The surface this antibody Fv covers spans a helix end, neighbouring strands and loops, and mixes acidic and basic side chains with exposed isoleucines. It belongs to the double-stranded RNA-binding (DRBM) domain of ribonuclease 3 from Bifidobacterium longum. All structures and binding effects here are computed rather than measured, and may be mistaken.

Target: LDWKTSLTVKAHGLGKEEPVYHMEVSGPEYAQIFTARVSLGENGDIIGIGKGSSKRKAQLAAAEAGWKSLDS

Starting design: VH: QVQLQQPGAELVKPGTSMKLSCKASGYTVAHLKIHWVKQRPGQGLEWIGMIQFLDGFVKYNENFKSKATLTVDKSSSTAYMQFSSLTSEDSAVYYCVRPLQYNRDRDKYNDYWGQGTTLTVSS VL: DIVLTQSPASLAVSLGQRATISCRASESVYSRYYDRLHWYQQKPGQPPKLLIFRGSYLQSGIPVRFSGSGSRTDFTLTINPVEADDVATYYCHQSRNQLFTFGSGTKLEIK

Modelled complex:
Amino acid sequence: LDWKTSLTVKAHGLGKEEPVYHMEVSGPEYAQIFTARVSLGENGDIIGIGKGSSKRKAQLAAAEAGWKSLDS
Amino acid sequence: QVQLQQPGAELVKPGTSMKLSCKASGYTVAHLKIHWVKQRPGQGLEWIGMIQFLDGFVKYNENFKSKATLTVDKSSSTAYMQFSSLTSEDSAVYYCVRPLQYNRDRDKYNDYWGQGTTLTVSS
Amino acid sequence: DIVLTQSPASLAVSLGQRATISCRASESVYSRYYDRLHWYQQKPGQPPKLLIFRGSYLQSGIPVRFSGSGSRTDFTLTINPVEADDVATYYCHQSRNQLFTFGSGTKLEIK
């Protein structure tokens, strides 16, 4: 399972809403950096942050961080 | 359960600056998102901005960008709002608020409002 | 930003009658399966208290005489029947896009 699917499964097991990824883009068009912040539900706390060269890479990194933070 | 603790009242003189606190307790604060809301006597609720403990990310209502600065201190589990030069227009109740959190197993929202700090700016 | 327009600004209703409060959003508050519009009650000296979430869902512990309806941009809070304990100011609130905006409020009084 990828980290986005893994986080969704974990959120369901905890009785929480599904993950929502909030995107920011920075940097010049030829070298954009995508930042994803993930919450459980649209208005939930931010449980993970990830960056990457694409939206998907940023979301996978945020999902991994979020998944690991829910263990502690 | 998250509880948000605010001082009950503050009395200050015009032209000074000050910092209002909002201490989170009863929960690990690493993930909290805190909104700040102003309410003048007999008036409605005005959103000031929000801050996230995780990385300090902030969003401001444009009307408050020059008046207020939001910060967090993770080690003390405390969010702060610092005012620039205070005027009588800043006299109000200030709430810190955790946004609505839905719990699917309990089929309810949890929202957590601090009790508010009454700020009086008086010469 | 989404502007919430409440009407009326104040309302006087006889005990036992119906009160209806309107909230209109400048753009849709719908996101991810739900309208992100909520209703709060506030009594003097207290923080606001949640009544209705996601347009029409009754918060636990709130009497069934409170109900919410509407979608997208047009929402209604109904109190039926009005009781003396309902004297308060009512706010709609939207939370789409992580925002925390409020309507201007509606003060309910008993005739």

HC and LC mark the binder's heavy and light chains, each numbered sequentially rather than by an antibody scheme; other residues are the target's. Each mutant is made from, and compared with, the working design, the best so far.

## Mutant 1

Problem: What do HC L32N/D55W/Y102N and LC R36K do to the starting design?

Solution: Predicted affinity falls sharply, and the mutant cannot be placed reliably. HC D55 forms a salt bridge with R37, which tryptophan cannot replace. HC Y102 rests against E17, LC R36 pairs with E42 and HC L32 grazes D45, so several losses may contribute.

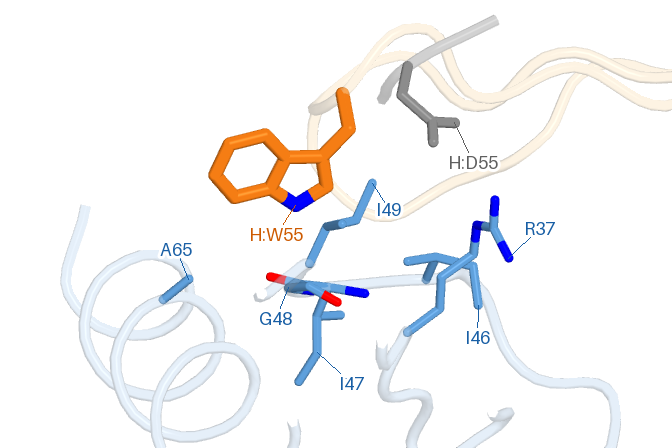
HC D55W near R37 and I46 to I49, with the old side chain gray, the new one orange and target residues blue. These views use one predicted model apiece and draw its polar contacts as dashes; the text goes by what most predictions agree on, which may be fewer bonds.

## Mutant 2

Problem: How does HC K33R/F53M/N103D fare?

Solution: The modelled interface improves, making this the working design. In CDR-H1, HC K33 hydrogen-bonds with G44 and D45. Arginine keeps the G44 backbone bond, gives up D45, reaches H22 and the E42 backbone, and lies against I46. Its broad, donor-rich tip plausibly suits this loop, though the swap is not tested alone. The other swapped residues make no lasting contact, while HC H31 gains a backbone bond with I46 and HC Q101 bonds to D45.

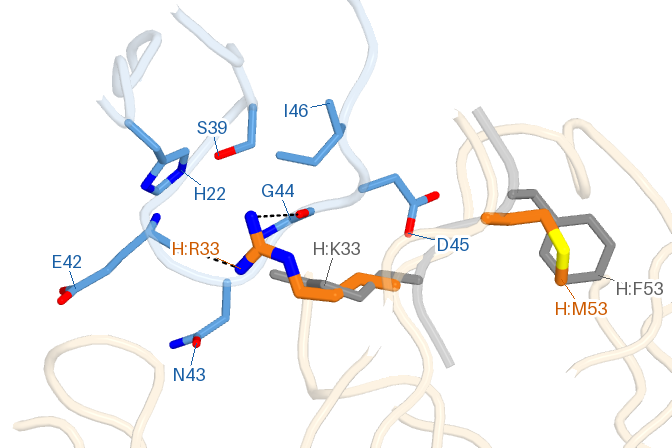
HC K33R/F53M with H22 and the loop from E42 to I46.

## Mutant 3

Problem: What follows from HC L32N/Q101H/R104D?

Solution: Predicted affinity is much lower, with no trustworthy pose. In CDR-H3, HC Q101 hydrogen-bonds to D45 and HC R104 to the backbone of L14. Histidine may not match the amide's geometry, and aspartate's side chain cannot donate to a carbonyl. The marginal HC L32 changes too, so the cause is unresolved.

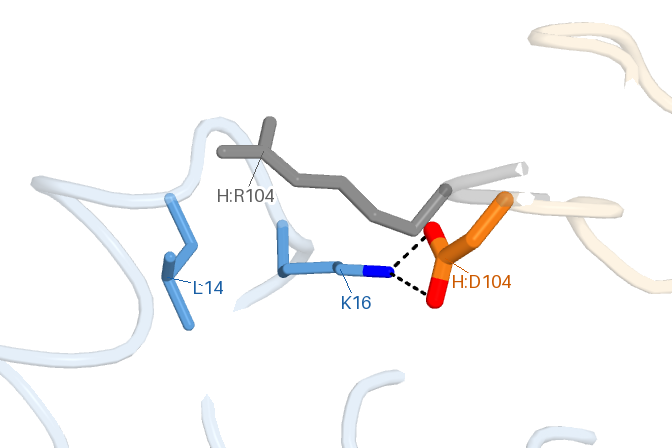
HC R104D beside L14 and K16.

## Mutant 4

Problem: What happens with HC L32A and LC Y34K?

Solution: The pair is expected to hurt. Alanine skims D45 as leucine did, and lysine loses the tyrosine's faint touch on E17. The clearer losses lie elsewhere, suggesting an indirect effect: HC R33 releases H22, and HC Q101 no longer bonds to D45.

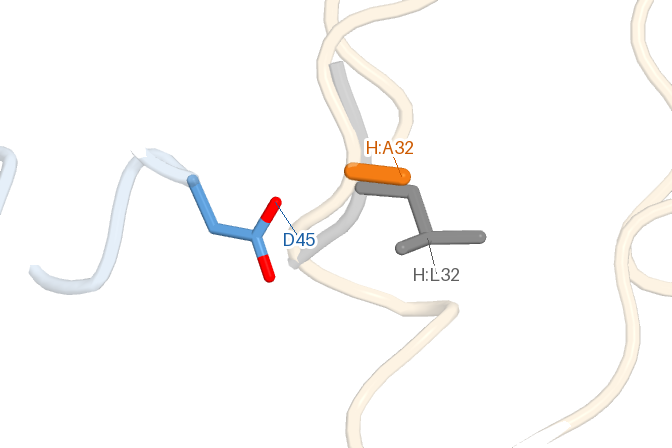
HC L32A next to D45.

## Mutant 5

Problem: How does CDR-H1 respond to HC T28Y/H31W?

Solution: The modelled interface deteriorates severely, leaving no dependable pose. HC H31 sits against I46 and I47, bonded backbone to backbone with I46, while HC T28 only brushes D45. Larger rings may crowd this close approach.

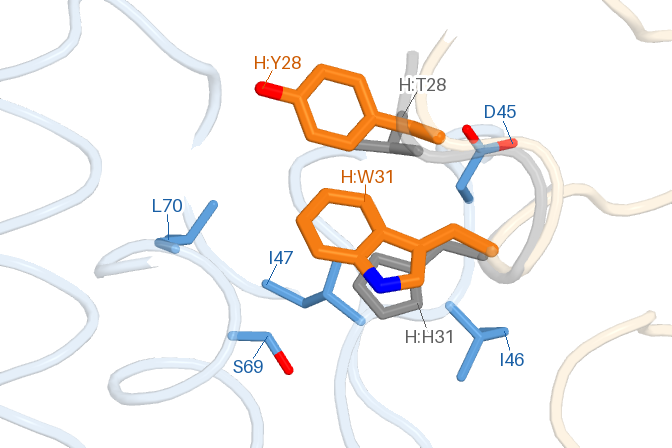
HC T28Y/H31W around D45, I46, I47 and S69.

## Mutant 6

Problem: What is the effect of HC L32K/R104W?

Solution: Predicted affinity falls steeply, and the binder's position becomes uncertain. Tryptophan replaces the flexible arginine that bonds to L14, and lysine puts a charge where leucine hardly meets D45. Either could disturb its loop.

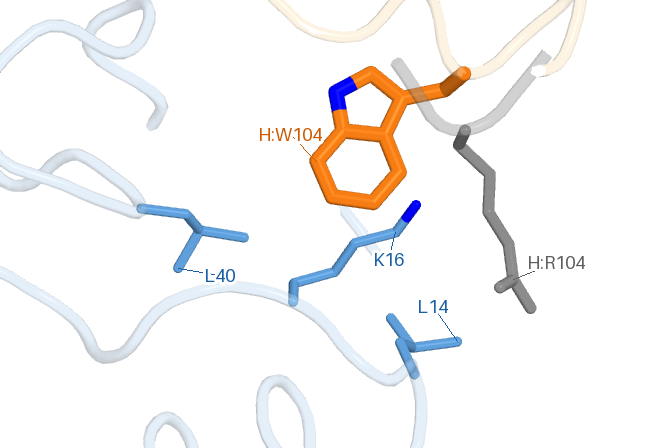
HC R104W near L14, K16 and L40.

## Mutant 7

Problem: Where do HC R33Q/D55R/R98L and LC F100M lead?

Solution: They are expected to hurt badly, and no credible pose emerges. HC R98 loses the charge that pairs with D45, and HC D55R puts a positive charge opposite R37. Glutamine probably lacks the reach of HC R33, and the ring of LC F100 against N43 is also gone.

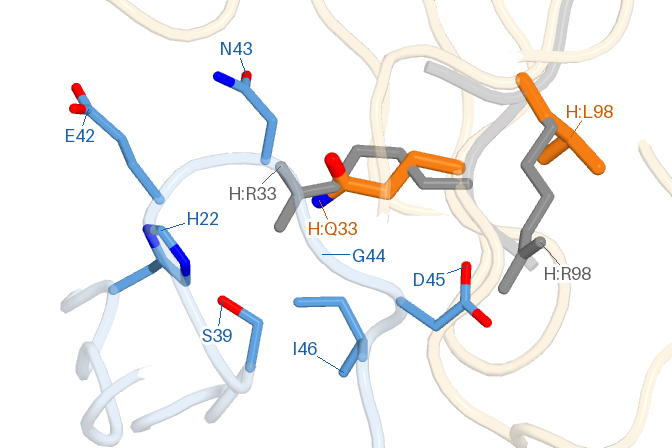
HC R33Q/R98L, overlaid on the earlier pose, with H22 and E42 to I46.

## Mutant 8

Problem: What does HC R98E/Y102W do in CDR-H3?

Solution: Predicted affinity is far lower, without a reliable pose. Glutamate would turn the salt bridge with D45 into repulsion, the likeliest explanation. HC Y102 only grazes G15 and K16, but tryptophan's bulk could also matter.

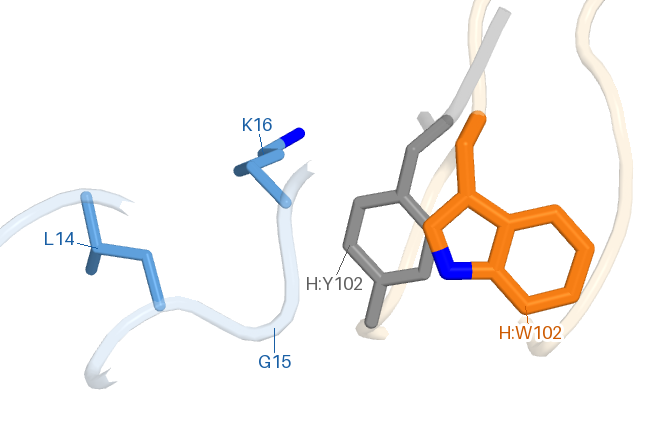
HC Y102W beside L14, G15 and K16.

## Mutant 9

Problem: How do HC F57Y/L100R/Q101L and LC S31E perform?

Solution: The modelled interface deteriorates greatly, and the pose is unresolved. LC S31 hydrogen-bonds to E42, which would probably repel glutamate, and leucine cannot reproduce the side-chain bonding of HC Q101 to D45. The added hydroxyl on HC F57, against E24 and R37, and the charge replacing HC L100, near N43, cannot be judged separately.

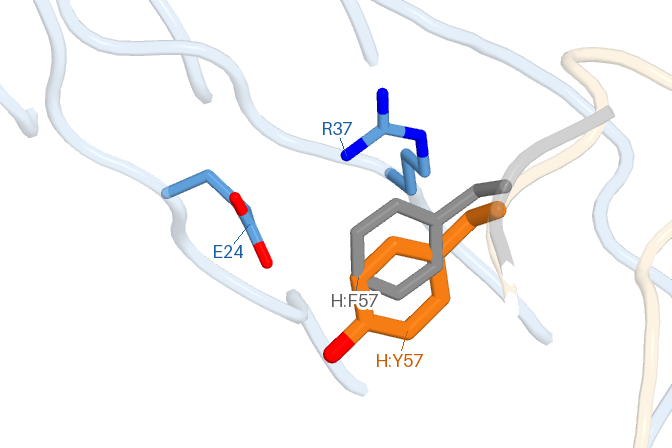
HC F57Y, superposed on the earlier pose, with E24 and R37.

## Mutant 10

Problem: What comes of HC R33K/R104F/Y109N?

Solution: Predicted affinity falls. Lysine returns to its G44 and D45 bonds, giving up H22, E42 and I46, and HC H31 also loses I46, supporting a preference for arginine at HC 33. HC F104 trades L14 for packing and a backbone bond with G15, while HC N109 loses the tyrosine's contact with E17.

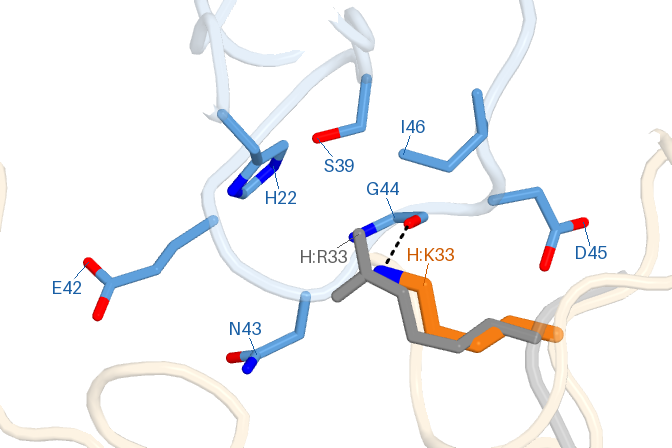
HC R33K with H22 and E42 to I46.

## Mutant 11

Problem: What results from HC P99G/L100G and LC R36Q/S95N?

Solution: Predicted affinity rises, and this becomes the working design. LC Q36 gives up salt bridges with E17 and E42, and LC N95 keeps its backbone bond to N43 while packing replaces the serine's side-chain bond. HC R104 gains contact with G15, but HC Q101 loses the D45 side chain. These contacts do not explain the gain; perhaps the glycines, which only skim the target, let CDR-H3 settle.

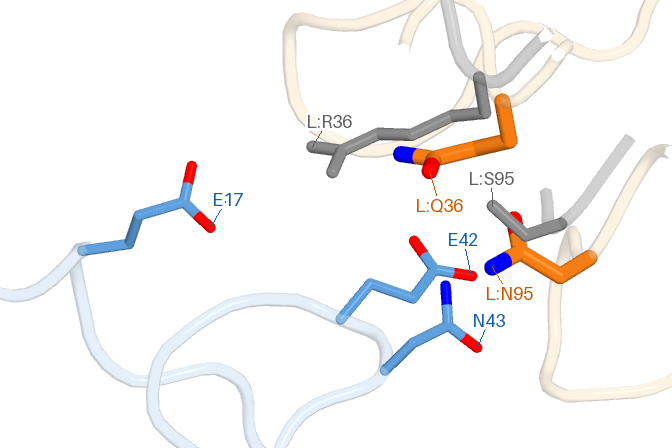
LC R36Q/S95N near E17, E42 and N43.

## Mutant 12

Problem: What does HC L32A/Q52A bring?

Solution: Predicted affinity is higher, so the working design takes both swaps. HC A32 still grazes D45, and HC A52 still touches I46, where a methyl may suit the hydrophobic surface better than an amide. HC R33 loses its E42 bond and HC Q101 its G44 packing, so the contacts offer little explanation. HC L32A also appears in mutant 4, so its value may depend on context.

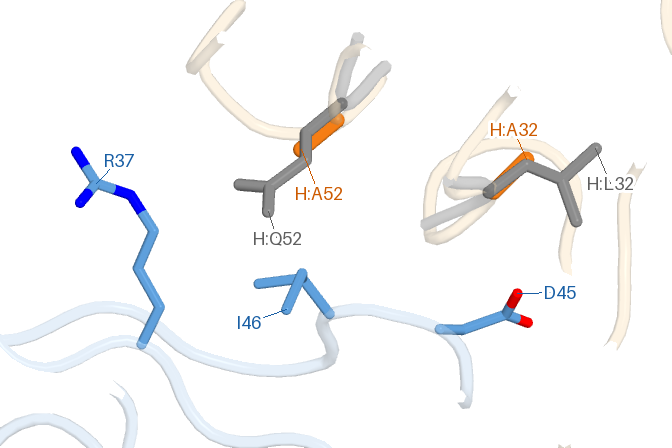
HC L32A/Q52A with R37, D45 and I46.

## Mutant 13

Problem: What about HC D105N and LC Y34K/F100E?

Solution: Predicted affinity is essentially unchanged, and the swaps are not kept. Asparagine, unlike aspartate, can donate a hydrogen bond, and finds the L14 backbone; neither new LC residue holds a contact. HC R33 regains E42 and HC G100 bonds to G44, but HC H31 loses packing on I46, perhaps offsetting this.

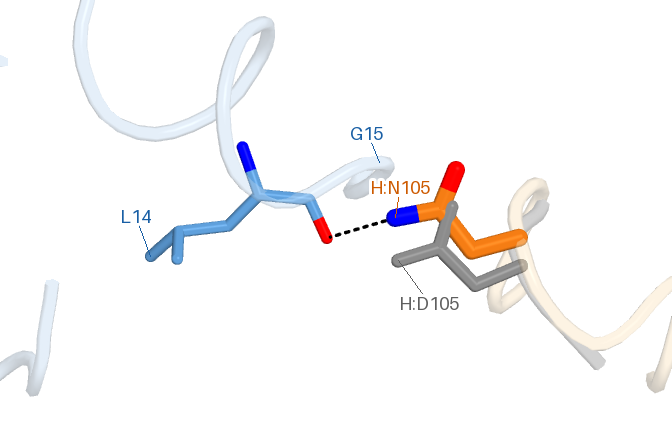
HC D105N beside L14 and G15.

## Mutant 14

Problem: How do HC L54V/R98K and LC S31M compare?

Solution: The modelled interface deteriorates. The shorter valine keeps I46 and I49 but misses G48, and methionine touches E42 without serine's hydrogen bond. HC K98 preserves the D45 salt bridge and LC R32 gains one with E42, but HC H31 loses packing on I46. Keeping the charge is apparently not enough.

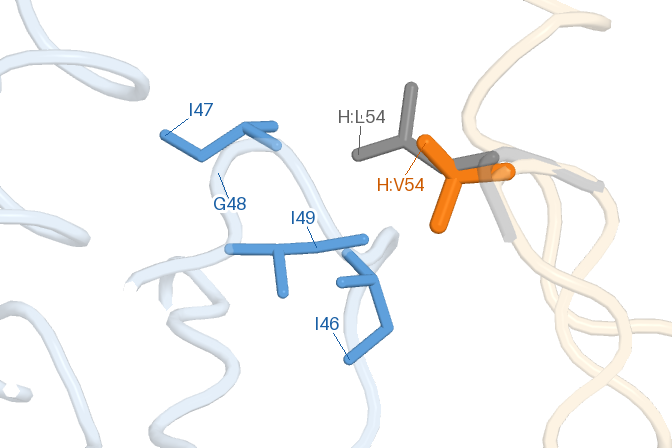
HC L54V over I46, I47, G48 and I49.

## Mutant 15

Problem: What happens with HC D55Y and LC S31D/R96S/N97D?

Solution: Predicted affinity is much lower. Tyrosine spreads over I47 to I49 but forfeits the R37 salt bridge, while HC H31 and HC L54 come off I46. LC D31 puts a like charge beside E42, LC D97 loses its backbone bond to E42, and LC S96 stays peripheral. New hydrogen bonds to D45 and S69 seem not to compensate.

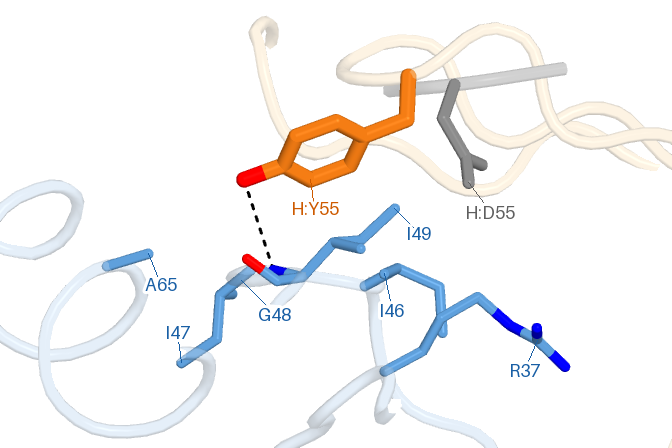
HC D55Y near R37 and I46 to I49.

## Mutant 16

Problem: How does HC R106T/K108I fare in CDR-H3?

Solution: It is expected to hurt greatly. Neither position holds a target contact before or after, and only the packing of HC A52 on I46 is lost. That hardly explains the drop; loop shape or the loss of positive charge near an acidic surface may matter.

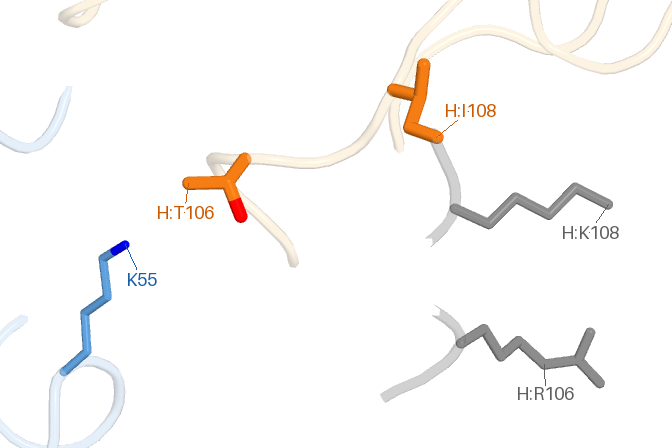
HC R106T/K108I and K55, with the earlier binder overlaid on the new pose.

## What the target wants

The best design is mutant 12, carrying HC L32A/K33R/Q52A/F53M/P99G/L100G/N103D and LC R36Q/S95N. Its predicted affinity is far higher than at the start, and its interface is modelled with confidence.

Final design: VH: QVQLQQPGAELVKPGTSMKLSCKASGYTVAHARIHWVKQRPGQGLEWIGMIAMLDGFVKYNENFKSKATLTVDKSSSTAYMQFSSLTSEDSAVYYCVRGGQYDRDRDKYNDYWGQGTTLTVSS VL: DIVLTQSPASLAVSLGQRATISCRASESVYSRYYDQLHWYQQKPGQPPKLLIFRGSYLQSGIPVRFSGSGSRTDFTLTINPVEADDVATYYCHQNRNQLFTFGSGTKLEIK

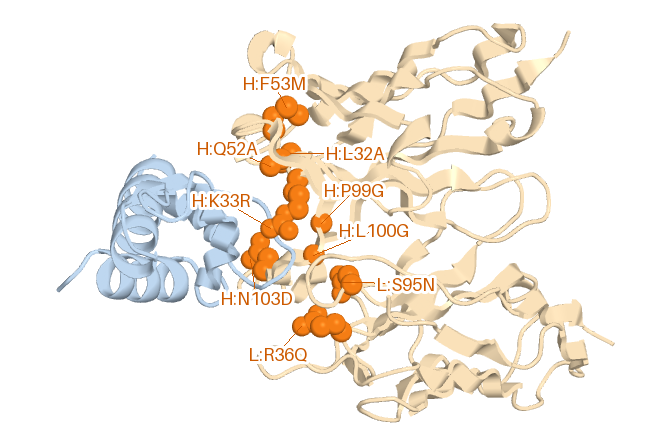
The final complex, target pale blue and binder pale orange, with side chains changed from the start as orange spheres.

The predictions favor a close fit around E42 to I49: arginine at HC 33 for the G44 backbone, and histidine at HC 31, alanine at HC 52 and leucine at HC 54 around I46. They favor complementary charges, with HC R98 facing D45, HC D55 facing R37, HC D103 facing K16 and LC R54 facing E17. Neutral polar residues suit E42 and N43, as LC S31, N95 and N97 illustrate, while HC R104 bonds to the backbone at H12 and G15.

Since swaps come in groups, individual preferences remain inferences. The predictions disfavor acids facing E42 or D45, replacing HC D55, enlarging HC T28 and H31 together, and removing HC R106 and K108 together, even though these do not hold the target directly.